# Mutating a minibinder against a bacterial dehydratase

The target is a putative pterin-4-alpha-carbinolamine dehydratase from bacteria.

Target sequence: MKLEEQTCSTNIGATPLSGRQVDGLLAQVTGWFLSGREIRREFRLKDFRQAMELVNAVASLADEQGHHPDVHISYNRVTLVLTTHAIEGLSMNDFILAARINLLPNIVMTGKAA

Starting binder: SDREERFDNLGGFDLRVRKDRNGNVRSIRIRPVDERSRRRSSFSFTVRHDGEEYRITAFRRRR

Predicted structure:
Amino acid sequence: MKLEEQTCSTNIGATPLSGRQVDGLLAQVTGWFLSGREIRREFRLKDFRQAMELVNAVASLADEQGHHPDVHISYNRVTLVLTTHAIEGLSMNDFILAARINLLPNIVMTGKAA
Amino acid sequence: SDREERFDNLGGFDLRVRKDRNGNVRSIRIRPVDERSRRRSSFSFTVRHDGEEYRITAFRRRR
Repeated sequence: MKLEEQTCSTNIGATPLSGRQVDGLLAQVTGWFLSGREIRREFRLKDFRQAMELVNAVASLADEQGHHPDVHISYNRVTLVLTTHAIEGLSMNDFILAARINLLPNIVMTGKAA
Repeated sequence: SDREERFDNLGGFDLRVRKDRNGNVRSIRIRPVDERSRRRSSFSFTVRHDGEEYRITAFRRRR
């Protein structure tokens, strides 16, 4: 089952994913990179308005999934940071949400390959 | 001469807003507070950029 078809769950266990699990999952979420105990993706939008539109779309998706990224906005640039604070590391929810974020129309239209 | 405003646990989120000397937002950092998932945690706030005002909603309003 593809990551983007899965749903974030409150049943994530007490232990962060291992480095090997992370490597395998990271390969499935294009554009996201590992930084310490987080995965991050940076977006450069056309302008501040489109940055806000992306942030609000991400917020809506995060609310539906019950899992939220850290969001950093600088003018037309948005950085999303995913981690599971409760376990001080990465969980399946981080990768599920990253995969779902990658499918948002805002990102598909603004991505370099797209 | 950056000015930083900090809001702790505002609607379930920590918020940091940096503004330039003209009051225009330079950056915003939104981070969920470490609490059990509360699907109704939400807030909205308005920021100014280049003479325009924008609303940011960390949770979709119910209707």

All structures and binding changes here are computed predictions, unconfirmed by measurement.

## Ile56His

Q: Should Ile56His be avoided?

A: Yes, predicted binding drops. Ile56, on the binder's fifth strand, rests against Met52 in a target helix, and the mutant cannot be placed reliably on the target. Histidine may be too polar for this greasy patch. The starting binder remains the working design.

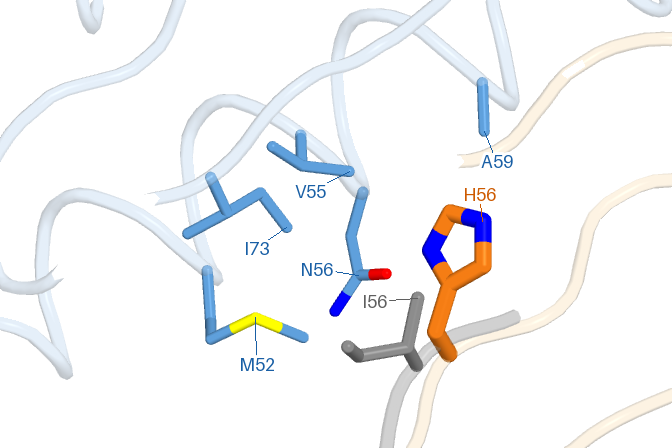
Ile56His, with the old side chain gray, the new one orange, and target Met52, Val55, Asn56, Ala59 and Ile73 blue. Dashes in these pictures mark polar contacts in a single prediction; a bond that most other predictions lack is treated as absent in the text.

## His49Lys

Q: Weaker or stronger: the binder with His49Lys?

A: Weaker, by prediction. His49, on the fourth strand, lies against target Phe48 and Tyr75, while the lysine mutant finds no convincing binding position. A flexible, charged chain probably fits these aromatic residues less well than a flat ring. His49 stays.

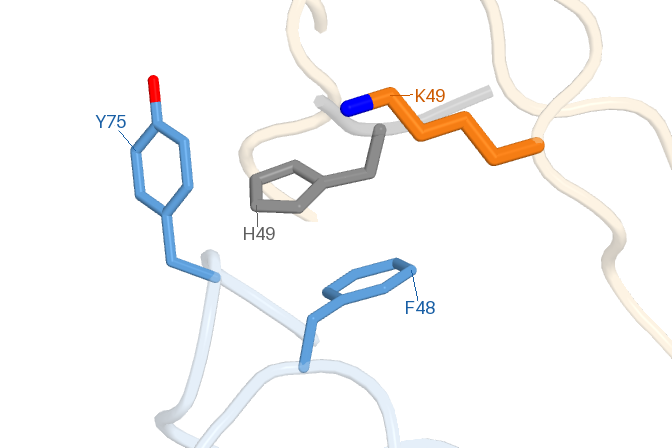
His49Lys laid onto the earlier design's pose, beside target Phe48 and Tyr75.

## Thr57Ser

Q: Is the Thr57Ser mutant a stronger binder than the working design, or a weaker one?

A: A stronger one, as modelled. Both residues hydrogen-bond to target Asn56 through the fifth strand's backbone, and binder Arg60 loses a backbone bond to target Asp63, so the contacts do not explain the gain. Ser57 joins the working design.

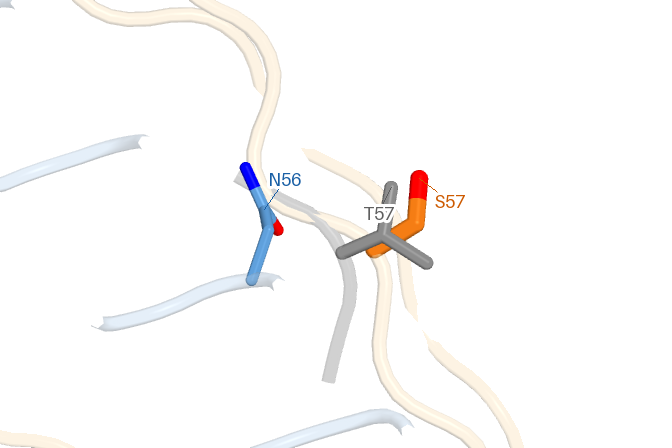
Thr57Ser beside target Asn56.

## Glu35Asp and Phe59Gln

Q: Up, down or flat: how do Glu35Asp and Phe59Gln together affect binding?

A: Up, in the prediction. In a binder loop, Glu35 grazes target His67 and His68, whereas Asp35 makes no lasting contact. On the fifth strand, Gln59 leans on target Asp63 as Phe59 does, but the backbone hydrogen bond moves from target His68 to Asp63. A polar residue plausibly suits this acidic neighbor, though this mutant cannot separate the two mutations. Both are kept.

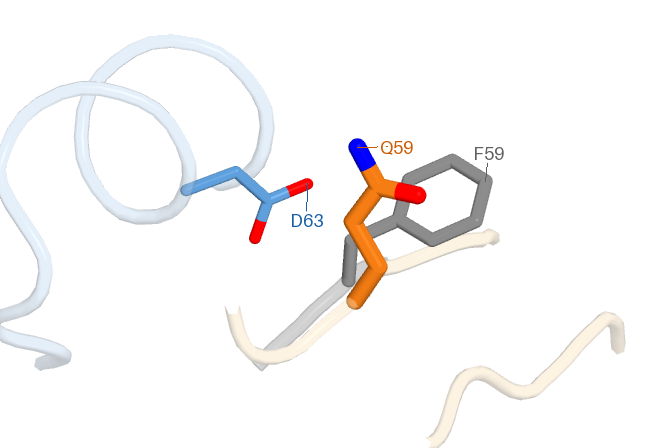
Phe59Gln beside target Asp63.

## Gln59Pro

Q: What does Gln59Pro do to complex formation?

A: Complex formation is predicted to be disfavored. Proline only brushes target Asp63 and loses the backbone hydrogen bond, probably because it has no amide hydrogen to donate. A new bond from binder Asp35 to the backbone of target His85 apparently cannot compensate. Gln59 stays.

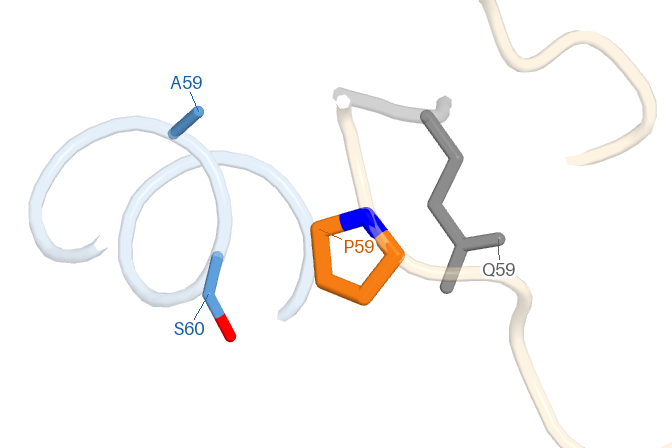
Gln59Pro, with the old binder laid onto the new pose, near target Ala59 and Ser60.

## Ile56Leu

Q: Is Ile56Leu something I'd regret ordering?

A: No, it improves computed binding. Both side chains sit against target Met52. Leucine is similarly hydrophobic but branches farther from the backbone, which may let it settle more comfortably on the helix. Leu56 is carried forward.

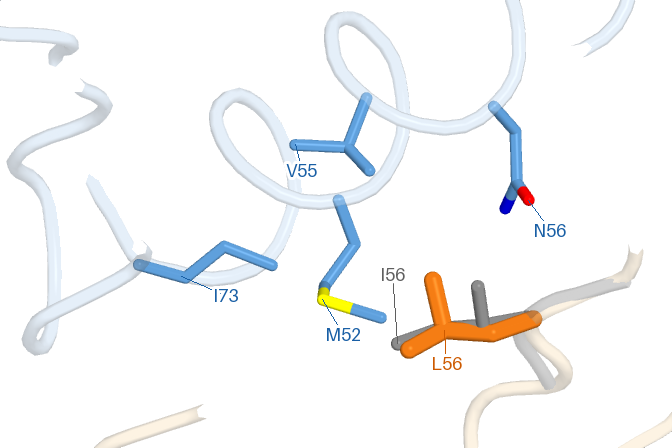
Ile56Leu among target Met52, Val55, Asn56 and Ile73.

## Gln59Ala

Q: Should Gln59Ala be avoided?

A: Not necessarily; it is predicted to be neutral. In the working design, the Gln59 backbone now bonds to both target Asp63 and His68. Alanine keeps both bonds and gives up the packing against Asp63, suggesting that the backbone does most of the work here. Gln59 is retained.

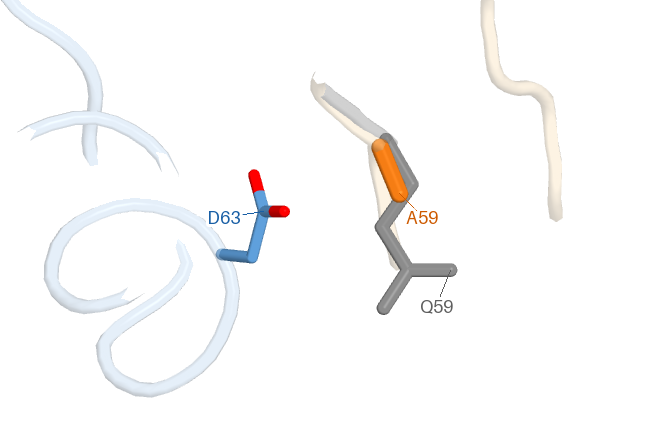
Gln59Ala beside target Asp63.

## Asp14Asn and His49Gln

Q: Weaker or stronger: the binder with Asp14Asn and His49Gln?

A: Weaker, as computed. Position 14, on the second strand, has no stable target contact either way. Gln49 still meets target Phe48 and Tyr75, but binder Pro32 loses touch with target Asp70. Losing the histidine ring is a plausible cause, although neither mutation is tested alone. Both are dropped.

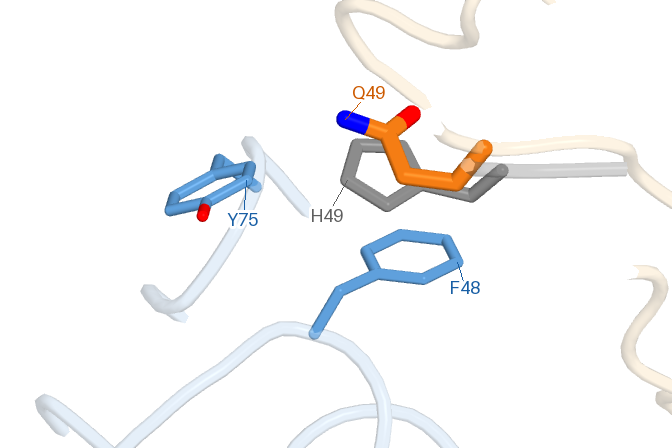
His49Gln beside target Phe48 and Tyr75.

## Gln59Phe

Q: Which better describes the Gln59Phe mutant: stronger than the working design, or weaker?

A: Much weaker, by prediction. Phenylalanine still touches target Asp63, but the backbone bonds to Asp63 and His68 both disappear. The bulky ring may keep the strand from seating properly. This reversal suggests that Phe59Gln contributes to the earlier paired gain, and Gln59 stays.

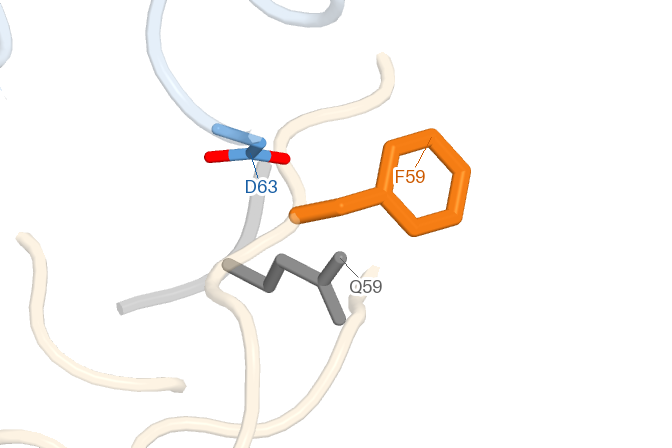
Gln59Phe beside target Asp63.

## Arg60Asn

Q: Up, down or flat: where does Arg60Asn send binding?

A: Sharply down, in the model. Arg60, on the fifth strand, lies against target His68, while asparagine only skims target Asp63. Binder Arg26 also loses its hydrogen bond to target Tyr75. Asparagine is probably too short to reach His68, and Arg60 stays.

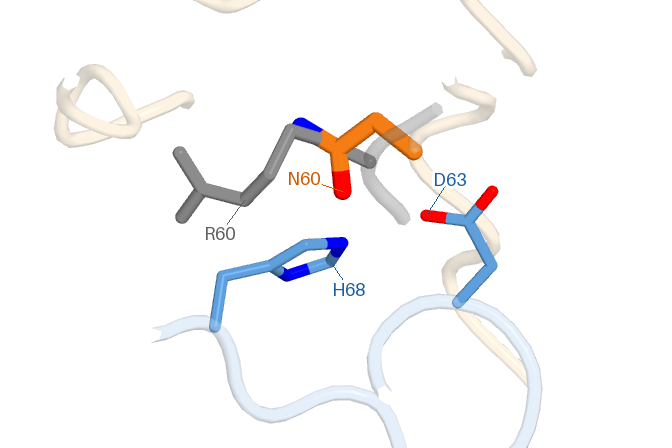
Arg60Asn near target Asp63 and His68.

## Gly23Asp and Gln59Phe

Q: What do Gly23Asp and Gln59Phe together do to complex formation?

A: It is predicted to be disfavored. Binder loop position 23 makes no persistent target contact with either residue. Phe59 keeps the backbone bond to target Asp63 but loses the packing there and the bond to target His68. The drop is smaller than with Gln59Phe alone, so Asp23 may soften it indirectly. Neither mutation is kept.

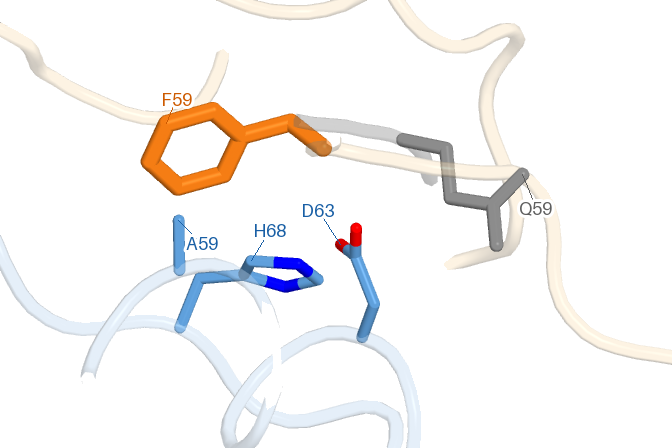
Gln59Phe near target Ala59, Asp63 and His68.

## Arg60Lys

Q: Is Arg60Lys something I'd regret ordering?

A: Probably; predicted binding gets much worse. Lysine loses the contact with target His68 and finds no steady replacement. Binder Arg26 loses its bond to target Tyr75, and binder Gln59 loses its packing against target Asp63 and its bond to His68. Positive charge alone seems insufficient, so arginine's reach and flat guanidinium group may be what matter. Arg60 stays.

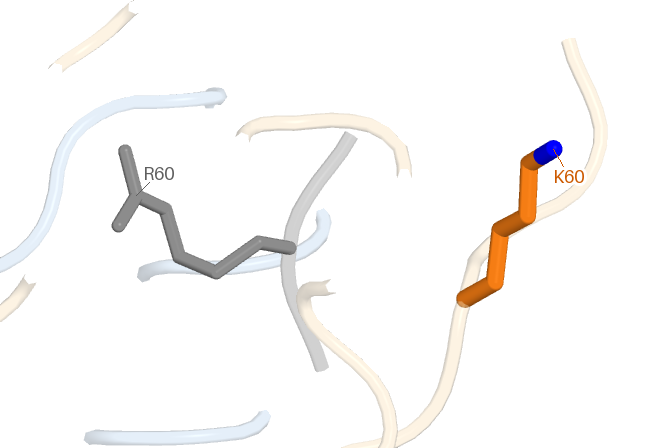
Arg60Lys, with the old binder laid onto the new pose and no target residue close enough to draw.

## Leu56Tyr

Q: Should Leu56Tyr be avoided?

A: No, it boosts predicted binding. The contact shifts from target Met52 to Val55 and Ala59, farther along the helix, while binder Gln59 stops packing against target Asp63. Tyrosine's broad ring probably covers these small hydrophobic residues well, offering more nonpolar surface than histidine. Tyr56 enters the working design.

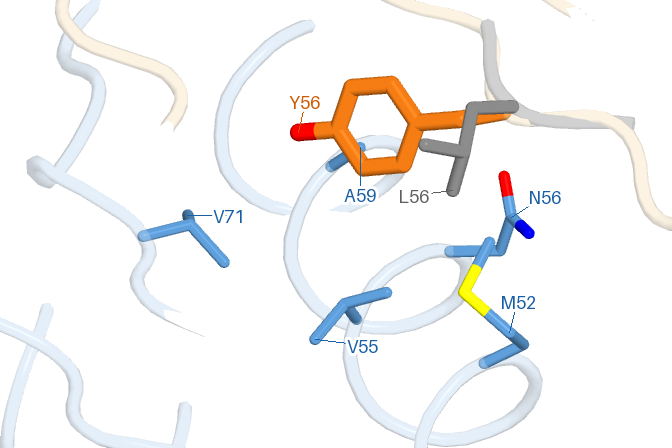
Leu56Tyr among target Met52, Val55, Asn56, Ala59 and Val71.

## Asp34Ser

Q: Weaker or stronger: the binder with Asp34Ser?

A: Neither, as modelled. Asp34, in a binder loop, only just reaches target His85, and serine makes no regular contact. Such a marginal touch seems dispensable. The working design keeps Asp34.

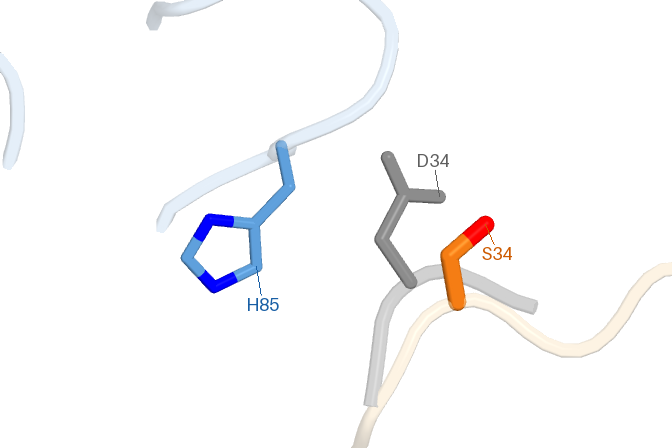
Asp34Ser near target His85.

## Asp34Thr

Q: Is the Asp34Thr mutant a stronger binder than the working design, or a weaker one?

A: Neither; it is expected to bind about equally well. Threonine makes fuller contact with target His85 than aspartate does, yet this appears to add little. Asp34 stays.

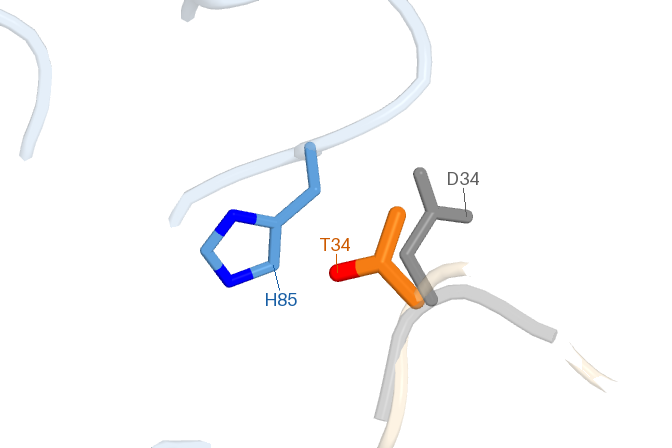
Asp34Thr near target His85.

## Tyr56Ser

Q: Up, down or flat: how does Tyr56Ser affect binding?

A: Far down, by prediction. Without the ring that covers target Val55 and Ala59, the model gives no dependable arrangement of the complex. Small, polar serine probably leaves the hydrophobic patch uncovered. Tyr56 stays.

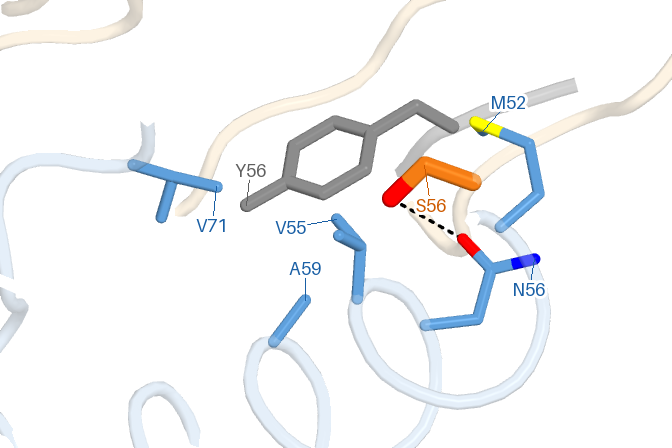
Tyr56Ser among target Met52, Val55, Asn56, Ala59 and Val71.

## The final design

The best design carries Glu35Asp, Ile56Tyr, Thr57Ser and Phe59Gln. It is predicted to bind far better than the starting binder, with a confidently modelled interface.

Final sequence: SDREERFDNLGGFDLRVRKDRNGNVRSIRIRPVDDRSRRRSSFSFTVRHDGEEYRYSAQRRRR

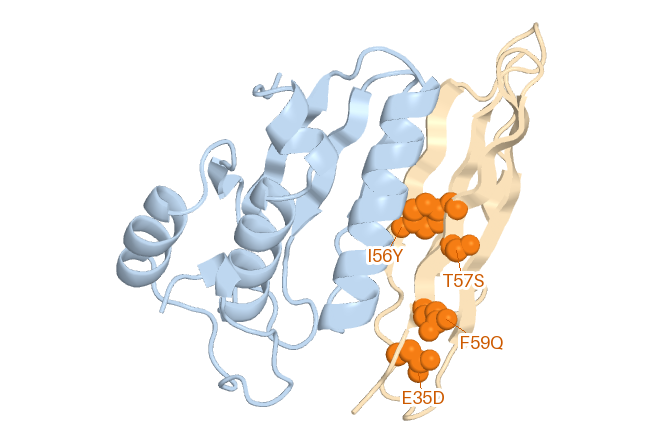
The whole final complex, with the target pale blue, the binder pale orange, and side chains that differ from the start as orange spheres.

## What this target wants

The predictions favor a binder that pairs with the target's strand, with binder Arg26, Ile28 and Ile30 bonding backbone to backbone with target Tyr75, Ile73 and Val71. Binder Val25, Ile28, Val47 and Tyr54 gather around target Phe48, and binder Glu52 forms a salt bridge with target Arg49. No mutant tests these positions.

Among the binder positions tested, the predictions favor a large, mostly hydrophobic residue at 56, with tyrosine ahead of leucine and then isoleucine. They also favor histidine at 49 against the target's aromatic pair, serine over threonine at 57, and arginine at 60 against target His68. Position 59 accepts glutamine or alanine, both of which preserve its backbone bonds, while loop position 34 tolerates either small polar replacement.

The choices to avoid, by prediction, are histidine or serine at 56, proline or phenylalanine at 59, asparagine or lysine at 60, and lysine or possibly glutamine at 49.